The starting design was a nanobody against a cupin-superfamily mannose-6-phosphate isomerase from Eubacterium, and it was modelled with all three CDR loops on the target. Numbering is sequential along each chain, rather than by an antibody scheme.

Target: MIIQKADKKIEERQEMRGGVGNVIIEHVLPENEMCGAGRLYAKMIVPPGHSVGNHDHIHEREIYYILKGNAQGMDDGVSCTLSEGDVMITKDGGSHSIRNIDQGDLEVMALILFEADNE

Starting nanobody: QVQLVESGGGLVQSGDSLRLSCTASGRTDYIGNVGWYRQAPGKRRELVADIVRKGGAFYADSVKGRFTISRDNTKDTVYLQMNSLKPEDTAVYYCNAFLSRTDEDYWGKGTQVTVSS

Co-folded model of the target and the binder:
Amino acid sequence: MIIQKADKKIEERQEMRGGVGNVIIEHVLPENEMCGAGRLYAKMIVPPGHSVGNHDHIHEREIYYILKGNAQGMDDGVSCTLSEGDVMITKDGGSHSIRNIDQGDLEVMALILFEADNE
Amino acid sequence: QVQLVESGGGLVQSGDSLRLSCTASGRTDYIGNVGWYRQAPGKRRELVADIVRKGGAFYADSVKGRFTISRDNTKDTVYLQMNSLKPEDTAVYYCNAFLSRTDEDYWGKGTQVTVSS
């Protein structure tokens, strides 16, 4: 299977998880191509000053890999400036947020993997 | 398949306090964020306060310092303590639960808060 750039699903979210402004989500994989291992493999484009608000991940983890720009990240209350090549991993039961602190667009690869239920 | 039941709304006077409760049932072990939204007549529904499972809270600017959100995970209950109420706080207040695994929001039916002058 080959997915050309122009055929990718583009989604726009406003005030995502209580954040500021919009976030553009360019899906790398359709959800049915995740094979039940997760639910998201996408590039997020975050305009200057925009953000994804602090939110929980339950029975899953999310990985943010910074492709371009600079961000203020927070993972379980721990803040860090993130730049190209940096990775923020929010594990099961954790919460996180991310904000573009750069003058250009922030680009982040986002991956959500399912974890086994802890019951 | 989460159900949310709000309680604690009512009619009060300006300067009074109310405490709202939101109790969840069903697949409550999948619930992440729980938030309070409100909608006044002719206005959009707006986020009032939100709390993550470990207790981190967010507040809209209009309620900072007057409202406090708290959470008891052993009772699957979230509270909104509303102090120094103003007529502008008059709205239907809705509980929202975010389930990250399905990227879905569940809503309560709402509870009316009316603040008279």
């Amino acid at each position: 299977m080959i997915i050309q750039k122009a055929d990718k699903k583009i989604e726009e979210r406003q005030e995502m998880r209580g954040g500021v402004g919009n976030v553009i989500i360019e899906h790398v994989l359709p959800e049915n191509e995740m094979c039940g291992a997760g639910r998201l493999y996408a590039k997020m484009i975050v305009p200057p000053g925009h953000s994804v608000g602090n939110h929980d991940h339950i029975h899953e983890r999310e990985i943010y890999y910074i492709l371009k720009g600079n961000a203020q990240g927070m993972d379980d209350g721990v803040s860090c400036t993130l730049s190209e090549g940096d990775v923020m991993i929010t594990k099961d039961g954790g919460s996180h947020s991310i904000r573009n602190i750069d003058q250009g667009d922030l680009e982040v690869m986002a991956l959500i993997l399912f974890e086994a239920d802890n019951e | 398949q989460v159900q949310l039941v709000e309680s604690g709304g009512g009619l009060v006077q300006s300067g009074d306090s109310l405490r709202l409760s939101c109790t969840a049932s069903g697949r409550t072990d999948y619930i992440g964020n729980v938030g309070w939204y409100r909608q006044a007549p002719g206005k959009r529904r707006e986020l009032v306060a939100d709390i993550v499972r470990k207790g981190g809270a967010f507040y809209a600017d209009s309620v900072k310092g007057r409202f406090t959100i708290s959470r008891d995970n052993t009772k699957d209950t979230v509270y909104l303590q509303m102090n120094s109420l103003k007529p502008e706080d008059t709205a239907v207040y809705y509980c929202n639960a975010f389930l990250s695994r399905t990227d879905e929001d569940y809503w309560g039916k709402g509870t009316q808060v009316t603040v008279s002058s």

In the middle of the interface, the binder's Asn33, Val52 and Arg53 met the target's Asp56, while binder Ser100 and Arg101 reached target Arg39 and the stretch from Ile58 to Glu60. Around them were salt bridges from binder Lys54, Asp103 and Asp105 to target Asp76, Arg13 and Arg17, respectively.

All structures and outcomes here are computed predictions, with no experiment behind them. Every mutation was in the binder, and each mutant was built from and compared with the parent sequence, meaning the best design up to that point.

## Mutant 1: N33F and D103N

N33F with D103N in the binder was predicted to weaken binding greatly. Asn33 had hydrogen-bonded to the backbone of target Asn54 and Asp56, which a phenylalanine side chain cannot do, and Asn103 lacked the charge that had paired with target Arg13. No reliable pose emerged, so the new contacts were unknown.

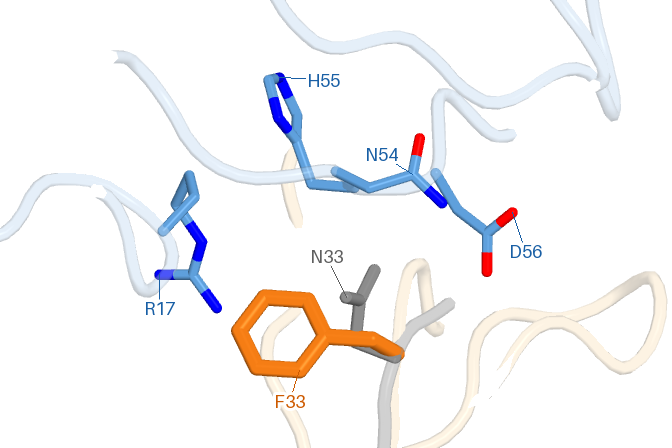
N33F overlaid on the parent's pose near target Arg17, Asn54, His55 and Asp56, with the old side chain gray, the new one orange and target residues blue. Dashes in these pictures mark polar contacts in a single prediction; the text follows the consensus of the predictions, so the two can differ.

## Mutant 2: D29K and I31A

When the binder took on D29K and I31A, the predicted result was a large loss of binding. Asp29 had sat near the like-charged target Glu119, so lysine looked complementary, but it only grazed that region and formed no salt bridge. Ala31, like the isoleucine before it, hardly met target Ile58. Binder Arg53 gained packing on Ile58, while Arg101 lost its hydrogen bond to the target's His59 backbone. These small shifts did not readily explain so large a drop.

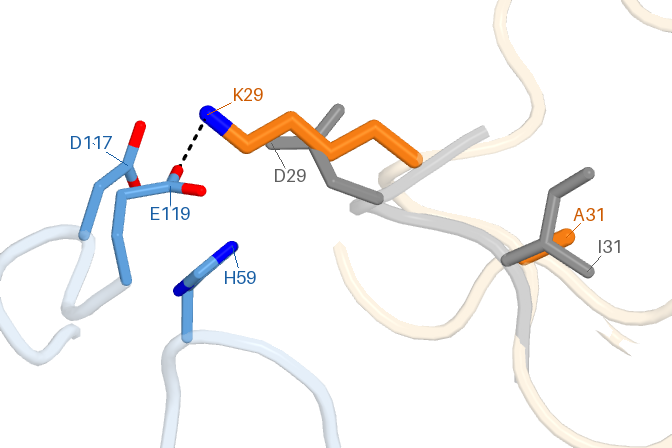
D29K and I31A near target His59, Asp117 and Glu119.

## Mutant 3: D29S and Y30F

Versus the parent sequence, the D29S and Y30F mutant was predicted to be the stronger binder. Ser29 replaced the like-charge pairing with a hydrogen bond to target Glu119, and its backbone bonded to target His59. Phe30 gave up tyrosine's hydrogen bond to target Asp117 but packed against both His59 and Asp117. Relief of repulsion plausibly helped, though neither mutation was tried alone. Both were carried forward into the parent sequence.

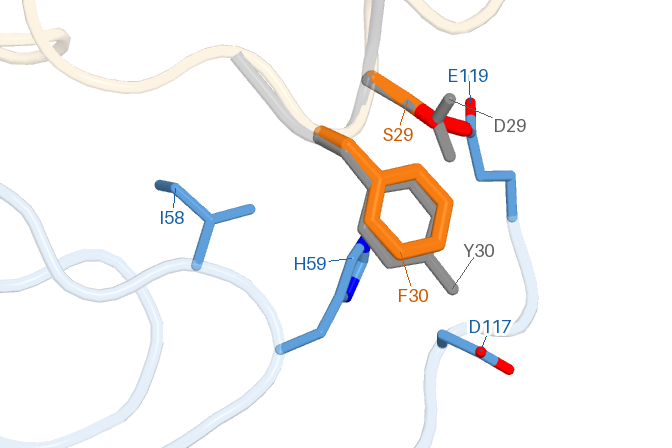
Y30F and D29S beside target Ile58, His59, Asp117 and Glu119.

## Mutant 4: N33F and R53L

Here was the deal with N33F plus R53L: it was predicted to bind much worse. Phe33 lay against target Arg17 and Gly18, abandoning asparagine's hydrogen bonds to Asn54 and Asp56. Leu53 kept the backbone bond to target Asp56 and packed against it and Ile58.

Binder Gly32, Leu47 and Ser100 picked up contacts, but Ser29 lost its bond to target His59, Phe30 left Asp117 and Val52 left Ser95. The new contacts apparently could not make up for the displaced ones.

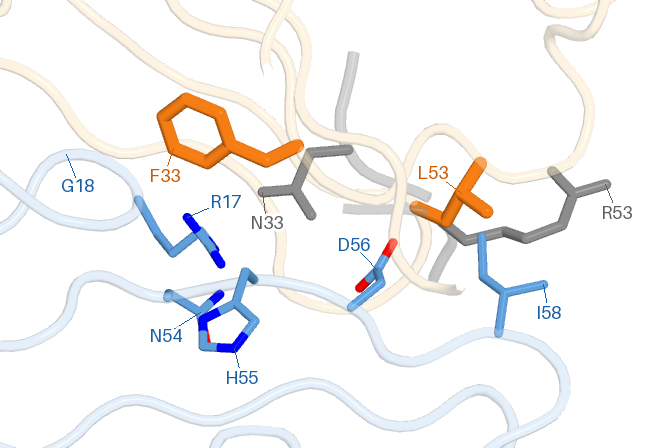
N33F and R53L among target Arg17, Gly18, Asn54, Asp56 and Ile58.

## Mutant 5: V52K and R53N

Introducing V52K and R53N gave far looser predicted binding. Val52 had nestled against target Asp56 and Ser95, where a long, charged lysine may have been hard to fit. Arg53 had bonded to Asp56 through its backbone, which asparagine could in principle also do. The model found no dependable placement to check either idea against.

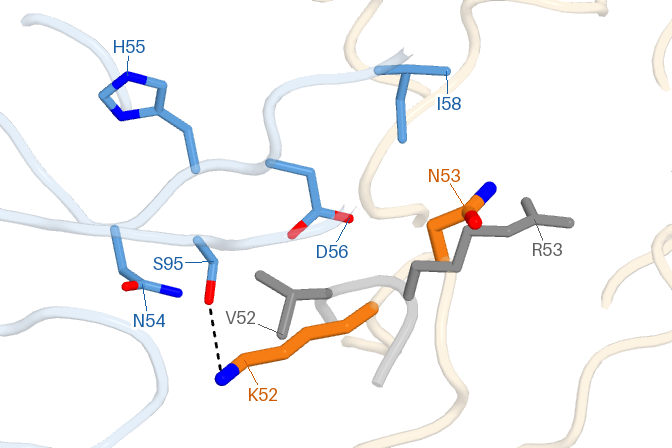
V52K and R53N near target Asn54, Asp56, Ile58 and Ser95.

## Mutant 6: F30I, G32E and N33Y

With F30I, G32E and N33Y, predicted affinity fell sharply. The mutations removed the ring lying on target His59, put an acid near target Asp56, and replaced Asn33's backbone-binding amide with a bulky ring. Any of these could have hurt, and the pose was too uncertain to say which.

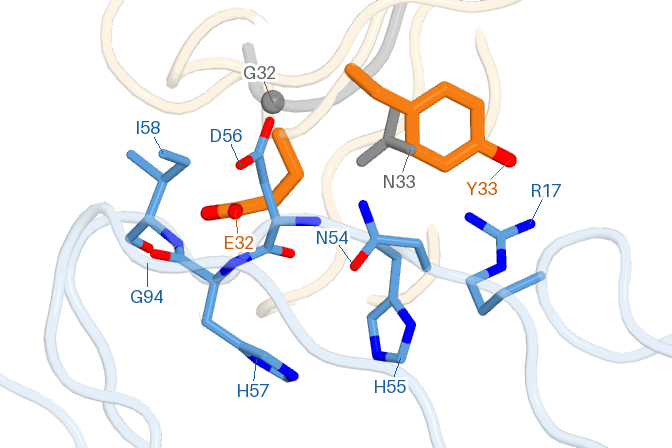
N33Y and G32E overlaid on the parent's pose near target Asn54, His55, Asp56 and Ile58.

## Mutant 7: I31V and K54Y

I31V and K54Y together weakened predicted binding severely, leaving no trustworthy pose. Ile31 had only brushed target Ile58, and valine was a modest trim. Losing binder Lys54's salt bridge to target Asp76 seemed the likelier cause, since tyrosine has no positive charge to offer.

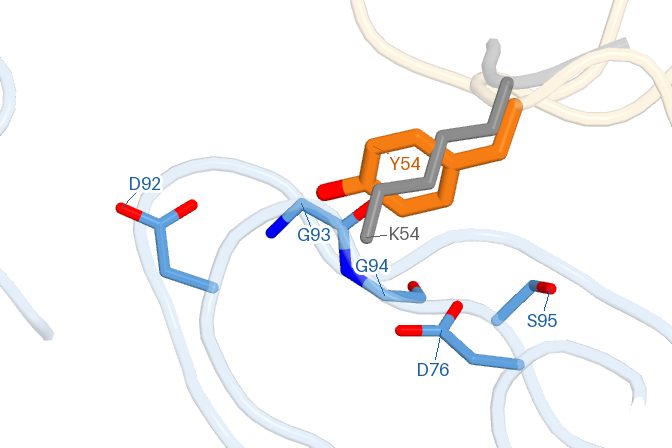
K54Y overlaid on the parent's pose near target Asp76, Gly93 and Ser95.

## Mutant 8: G32N and R101D

Giving the binder G32N and R101D led to a steep predicted loss of binding. In this parent, Arg101 bonded to the target's His59 backbone, packed on Phe114 and formed a salt bridge with Asp117. Aspartate was shorter and presumably repelled by that acid, while Asn32 added bulk near target Asp56 and Ile58. The model could not place the mutant with confidence.

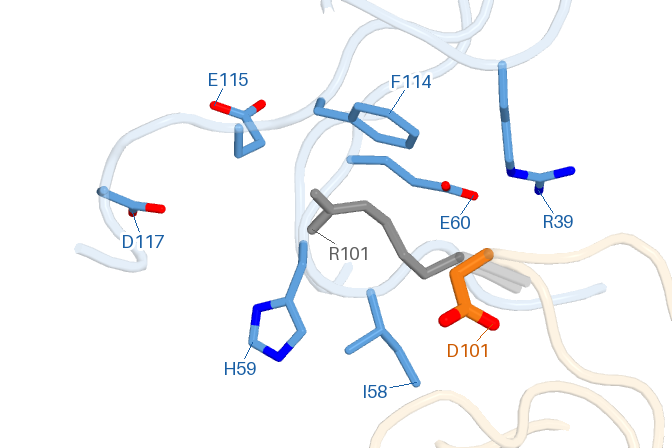
R101D near target His59, Glu60, Phe114, Glu115 and Asp117.

## Mutant 9: G32N, K54N and F98Y

Against the parent sequence, the G32N, K54N and F98Y mutant was predicted to be much the weaker binder. Asn54 in the binder could not keep the salt bridge to target Asp76, Tyr98 added a hydroxyl to the ring resting on target Arg17 and His55, and Gly32 again acquired a side chain. With no settled pose, their effects could not be separated.

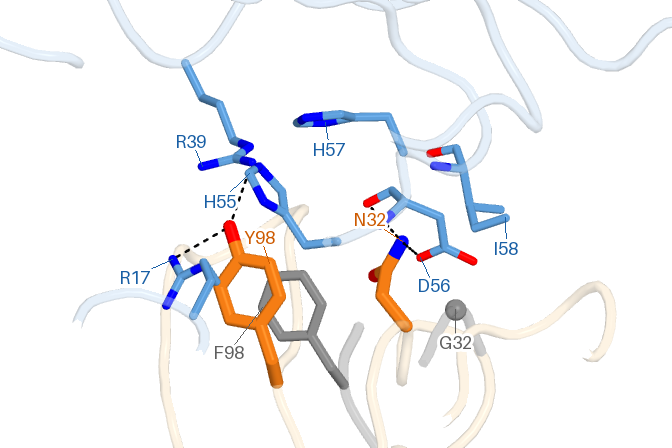
F98Y and G32N near target Arg17, His55, Asp56 and Ile58.

## Mutant 10: I31Y and N33S

The story with I31Y and N33S was far poorer predicted binding and no credible pose. Serine is polar but shorter than asparagine, so it may have failed to span the target backbone at Asn54 and Asp56. Tyr31 also put a large ring where isoleucine had made only glancing contact.

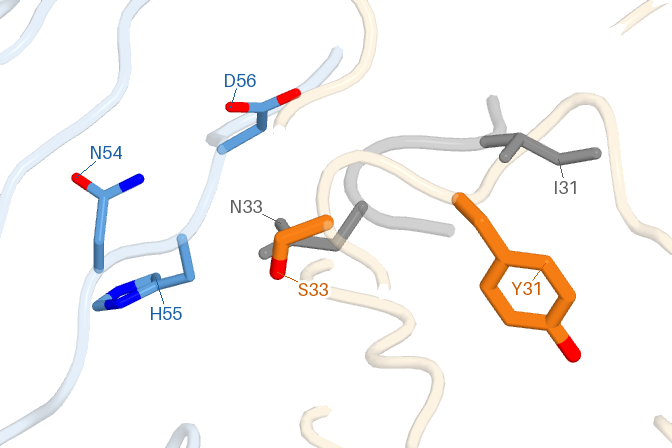
N33S and I31Y with target Asn54, His55 and Asp56.

## Mutant 11: R53H, F98E and S100D

Once R53H, F98E and S100D went in, modelled binding became much looser and the pose unresolved. Ser100 had hydrogen-bonded to target Glu60 and the Ile58 backbone, so aspartate there probably set acid against acid. Glu98 removed the ring packed on target Arg17 and His55. His53's part was unclear, as that position had bonded through its backbone.

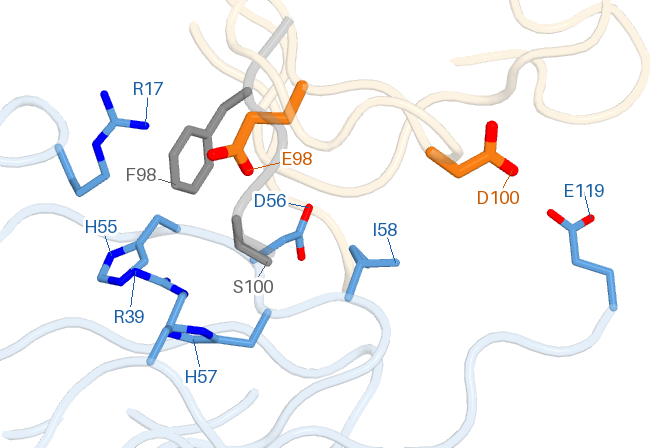
F98E and S100D overlaid on the parent's pose near target Arg17, Arg39, His55 and Ile58.

## Mutant 12: V52T, S100D and R101L

In the case of V52T, S100D and R101L, computed affinity dropped a long way. Thr52 kept valine's shape but added polarity against target Asp56 and Ser95. Asp100 again risked repelling target Glu60, and leucine could supply neither Arg101's hydrogen bond nor its salt bridge. No firm pose was available to confirm these inferences.

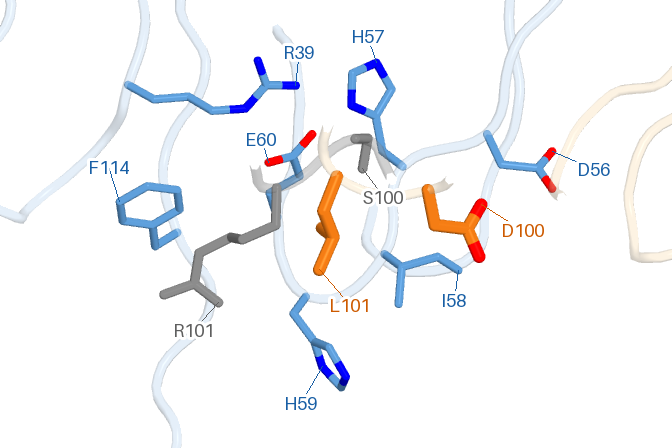
R101L and S100D near target Arg39, His59, Glu60 and Phe114.

## Mutant 13: V52R and F98D

V52R with F98D was predicted to weaken binding heavily. On paper, arginine complemented target Asp56 and aspartate complemented target Arg17, yet no convincing complex formed. Both mutations replaced hydrophobic side chains that had packed on the target, suggesting that fit mattered more here than nominal charge pairing.

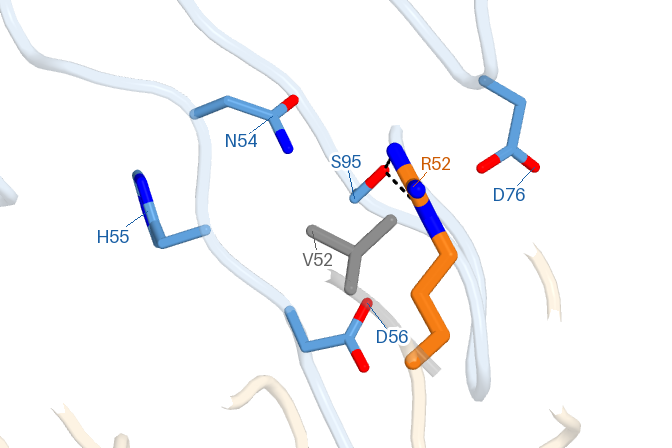
V52R near target Asn54, Asp56, Asp76 and Ser95.

## Mutant 14: F98D and R101E

With the binder carrying F98D and R101E, the forecast was a major loss of binding, without a reliable pose. Phe98's packing surface was again removed. Glutamate reversed the charge of Arg101 near target Asp117, probably turning attraction into repulsion.

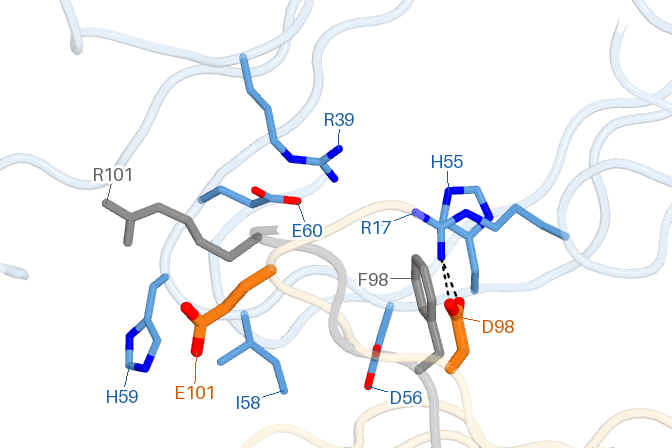
R101E and F98D near target Arg17, His55, His59 and Glu60.

## Mutant 15: F30W, D103Y and D105N

Compared with the parent sequence, the F30W, D103Y and D105N mutant was predicted to bind more strongly. Trp30 kept the packing on target His59 and Asp117 with a larger ring. Tyr103 traded a salt bridge for packing on target Arg13, and Asn105 traded another for a hydrogen bond to target Arg17. Arginine's flat guanidinium group can suit rings and neutral polar partners as well as acids.

Binder Val52, Phe58 and Arg101 gained packing on target Asn54, Gly18 and His59, respectively. Meanwhile, Ser29 lost its backbone bond to His59, Phe98 left His55, and Arg101 lost the Asp117 salt bridge but now bonded to the Glu115 backbone. Broader packing may have outweighed the lost charge pairs, though no single mutation could be credited. All three entered the parent sequence.

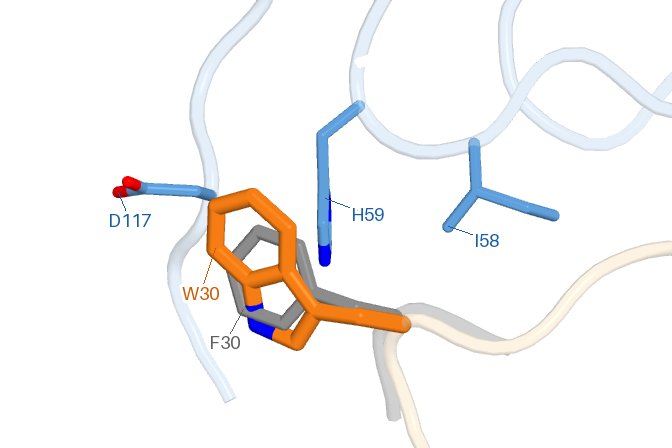
F30W beside target Ile58, His59 and Asp117.

## Mutant 16: F58R, S100Y and R101K

As for F58R, S100Y and R101K, that mutant was predicted to bind far worse, with no clear pose. Arg58 replaced the ring on target Gly18, and tyrosine was probably too large for Ser100's hydrogen-bonded niche. Lys101 kept the positive charge but lacked the guanidinium suited to bonding with the target backbone at His59 and Glu115.

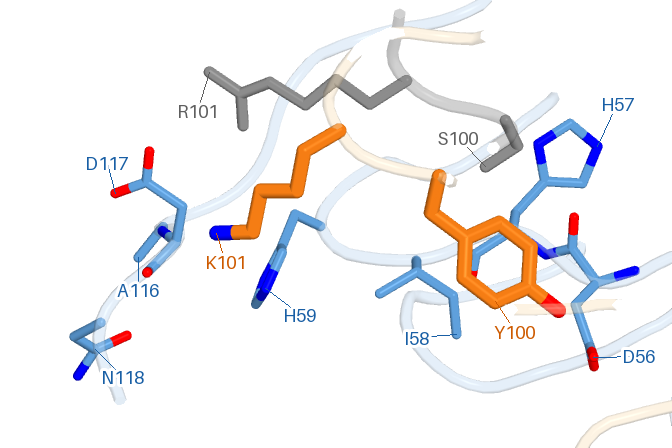
R101K and S100Y overlaid on the parent's pose near target His57, Ile58, His59 and Asp117.

## Mutant 17: S100R and N105D

Bringing in S100R and N105D loosened predicted binding drastically, and the placement became uncertain. Asp105 had formed a salt bridge with target Arg17 in earlier parents, so suspicion fell mainly on Arg100. Despite the opposite charge of target Glu60, arginine probably could not fit where serine had.

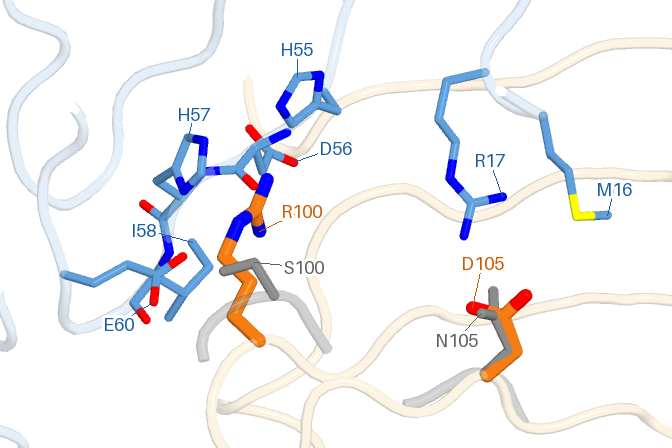
S100R and N105D overlaid on the parent's pose near target Arg17, His57, Ile58 and Glu60.

## Mutant 18: G32F, F58H and R101I

Following G32F, F58H and R101I, expected affinity decreased steeply. Phe32 may have crowded target Asp56 and Ile58, His58 offered a smaller, more polar ring to target Gly18, and isoleucine could not reproduce Arg101's side-chain hydrogen bonds. The lack of a dependable pose left the cause open.

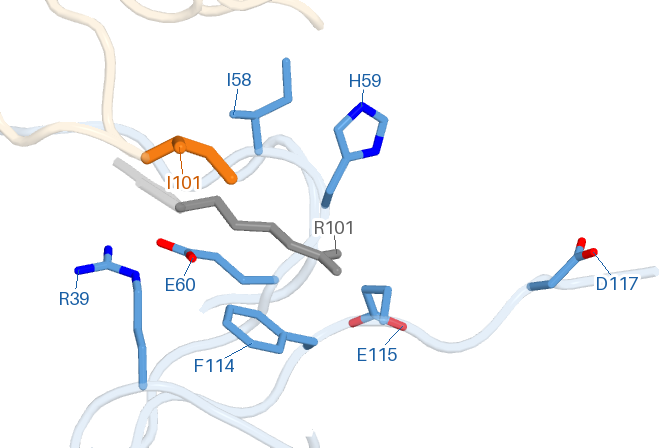
R101I near target His59, Glu60, Phe114 and Glu115.

## The resulting design and what the target favored

The best design was mutant 15, which differed from the start by D29S, Y30W, D103Y and D105N. It was predicted to bind far better than the starting nanobody, with a confidently modelled interface.

Final nanobody: QVQLVESGGGLVQSGDSLRLSCTASGRTSWIGNVGWYRQAPGKRRELVADIVRKGGAFYADSVKGRFTISRDNTKDTVYLQMNSLKPEDTAVYYCNAFLSRTYENYWGKGTQVTVSS

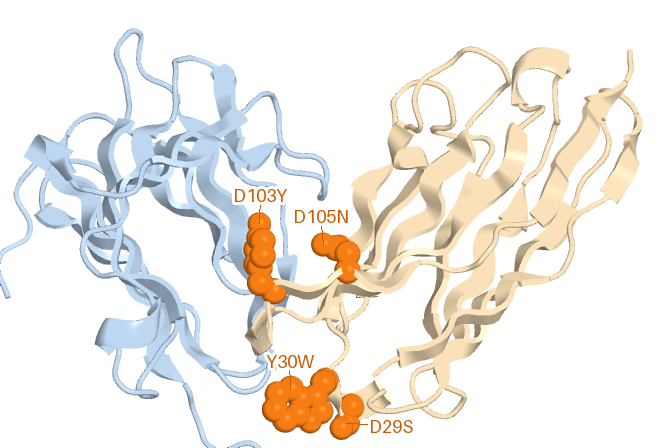
The whole final complex, with the target pale blue, the binder pale orange and side chains that differ from the start as orange spheres.

The predictions favored keeping the core and tuning around it, though mutations always came in groups, so each preference is an inference. In the binder, that core meant Asn33's amide against the target backbone at Asn54 and Asp56, compact Val52 against Asp56 and Ser95, and Arg53 bonding to Asp56 through its backbone. It also meant a small hydroxyl at Ser100 for target Ile58 and Glu60, Arg101 along His59, Phe114 and Glu115, and positive Lys54 for Asp76. Binder Phe58 and Phe98 supplied rings for target Gly18 and Arg17.

Around the core, the models favored a small neutral polar residue at binder position 29 for target Glu119, an aromatic at 30 for His59 and Asp117, tyrosine at 103 for Arg13, and asparagine at 105 for Arg17. They argued against side chains at binder position 32, rings at 33, acids at 98, 100 or 101, bulk at 52 or 100, and adding a charge simply because an opposite one lay nearby.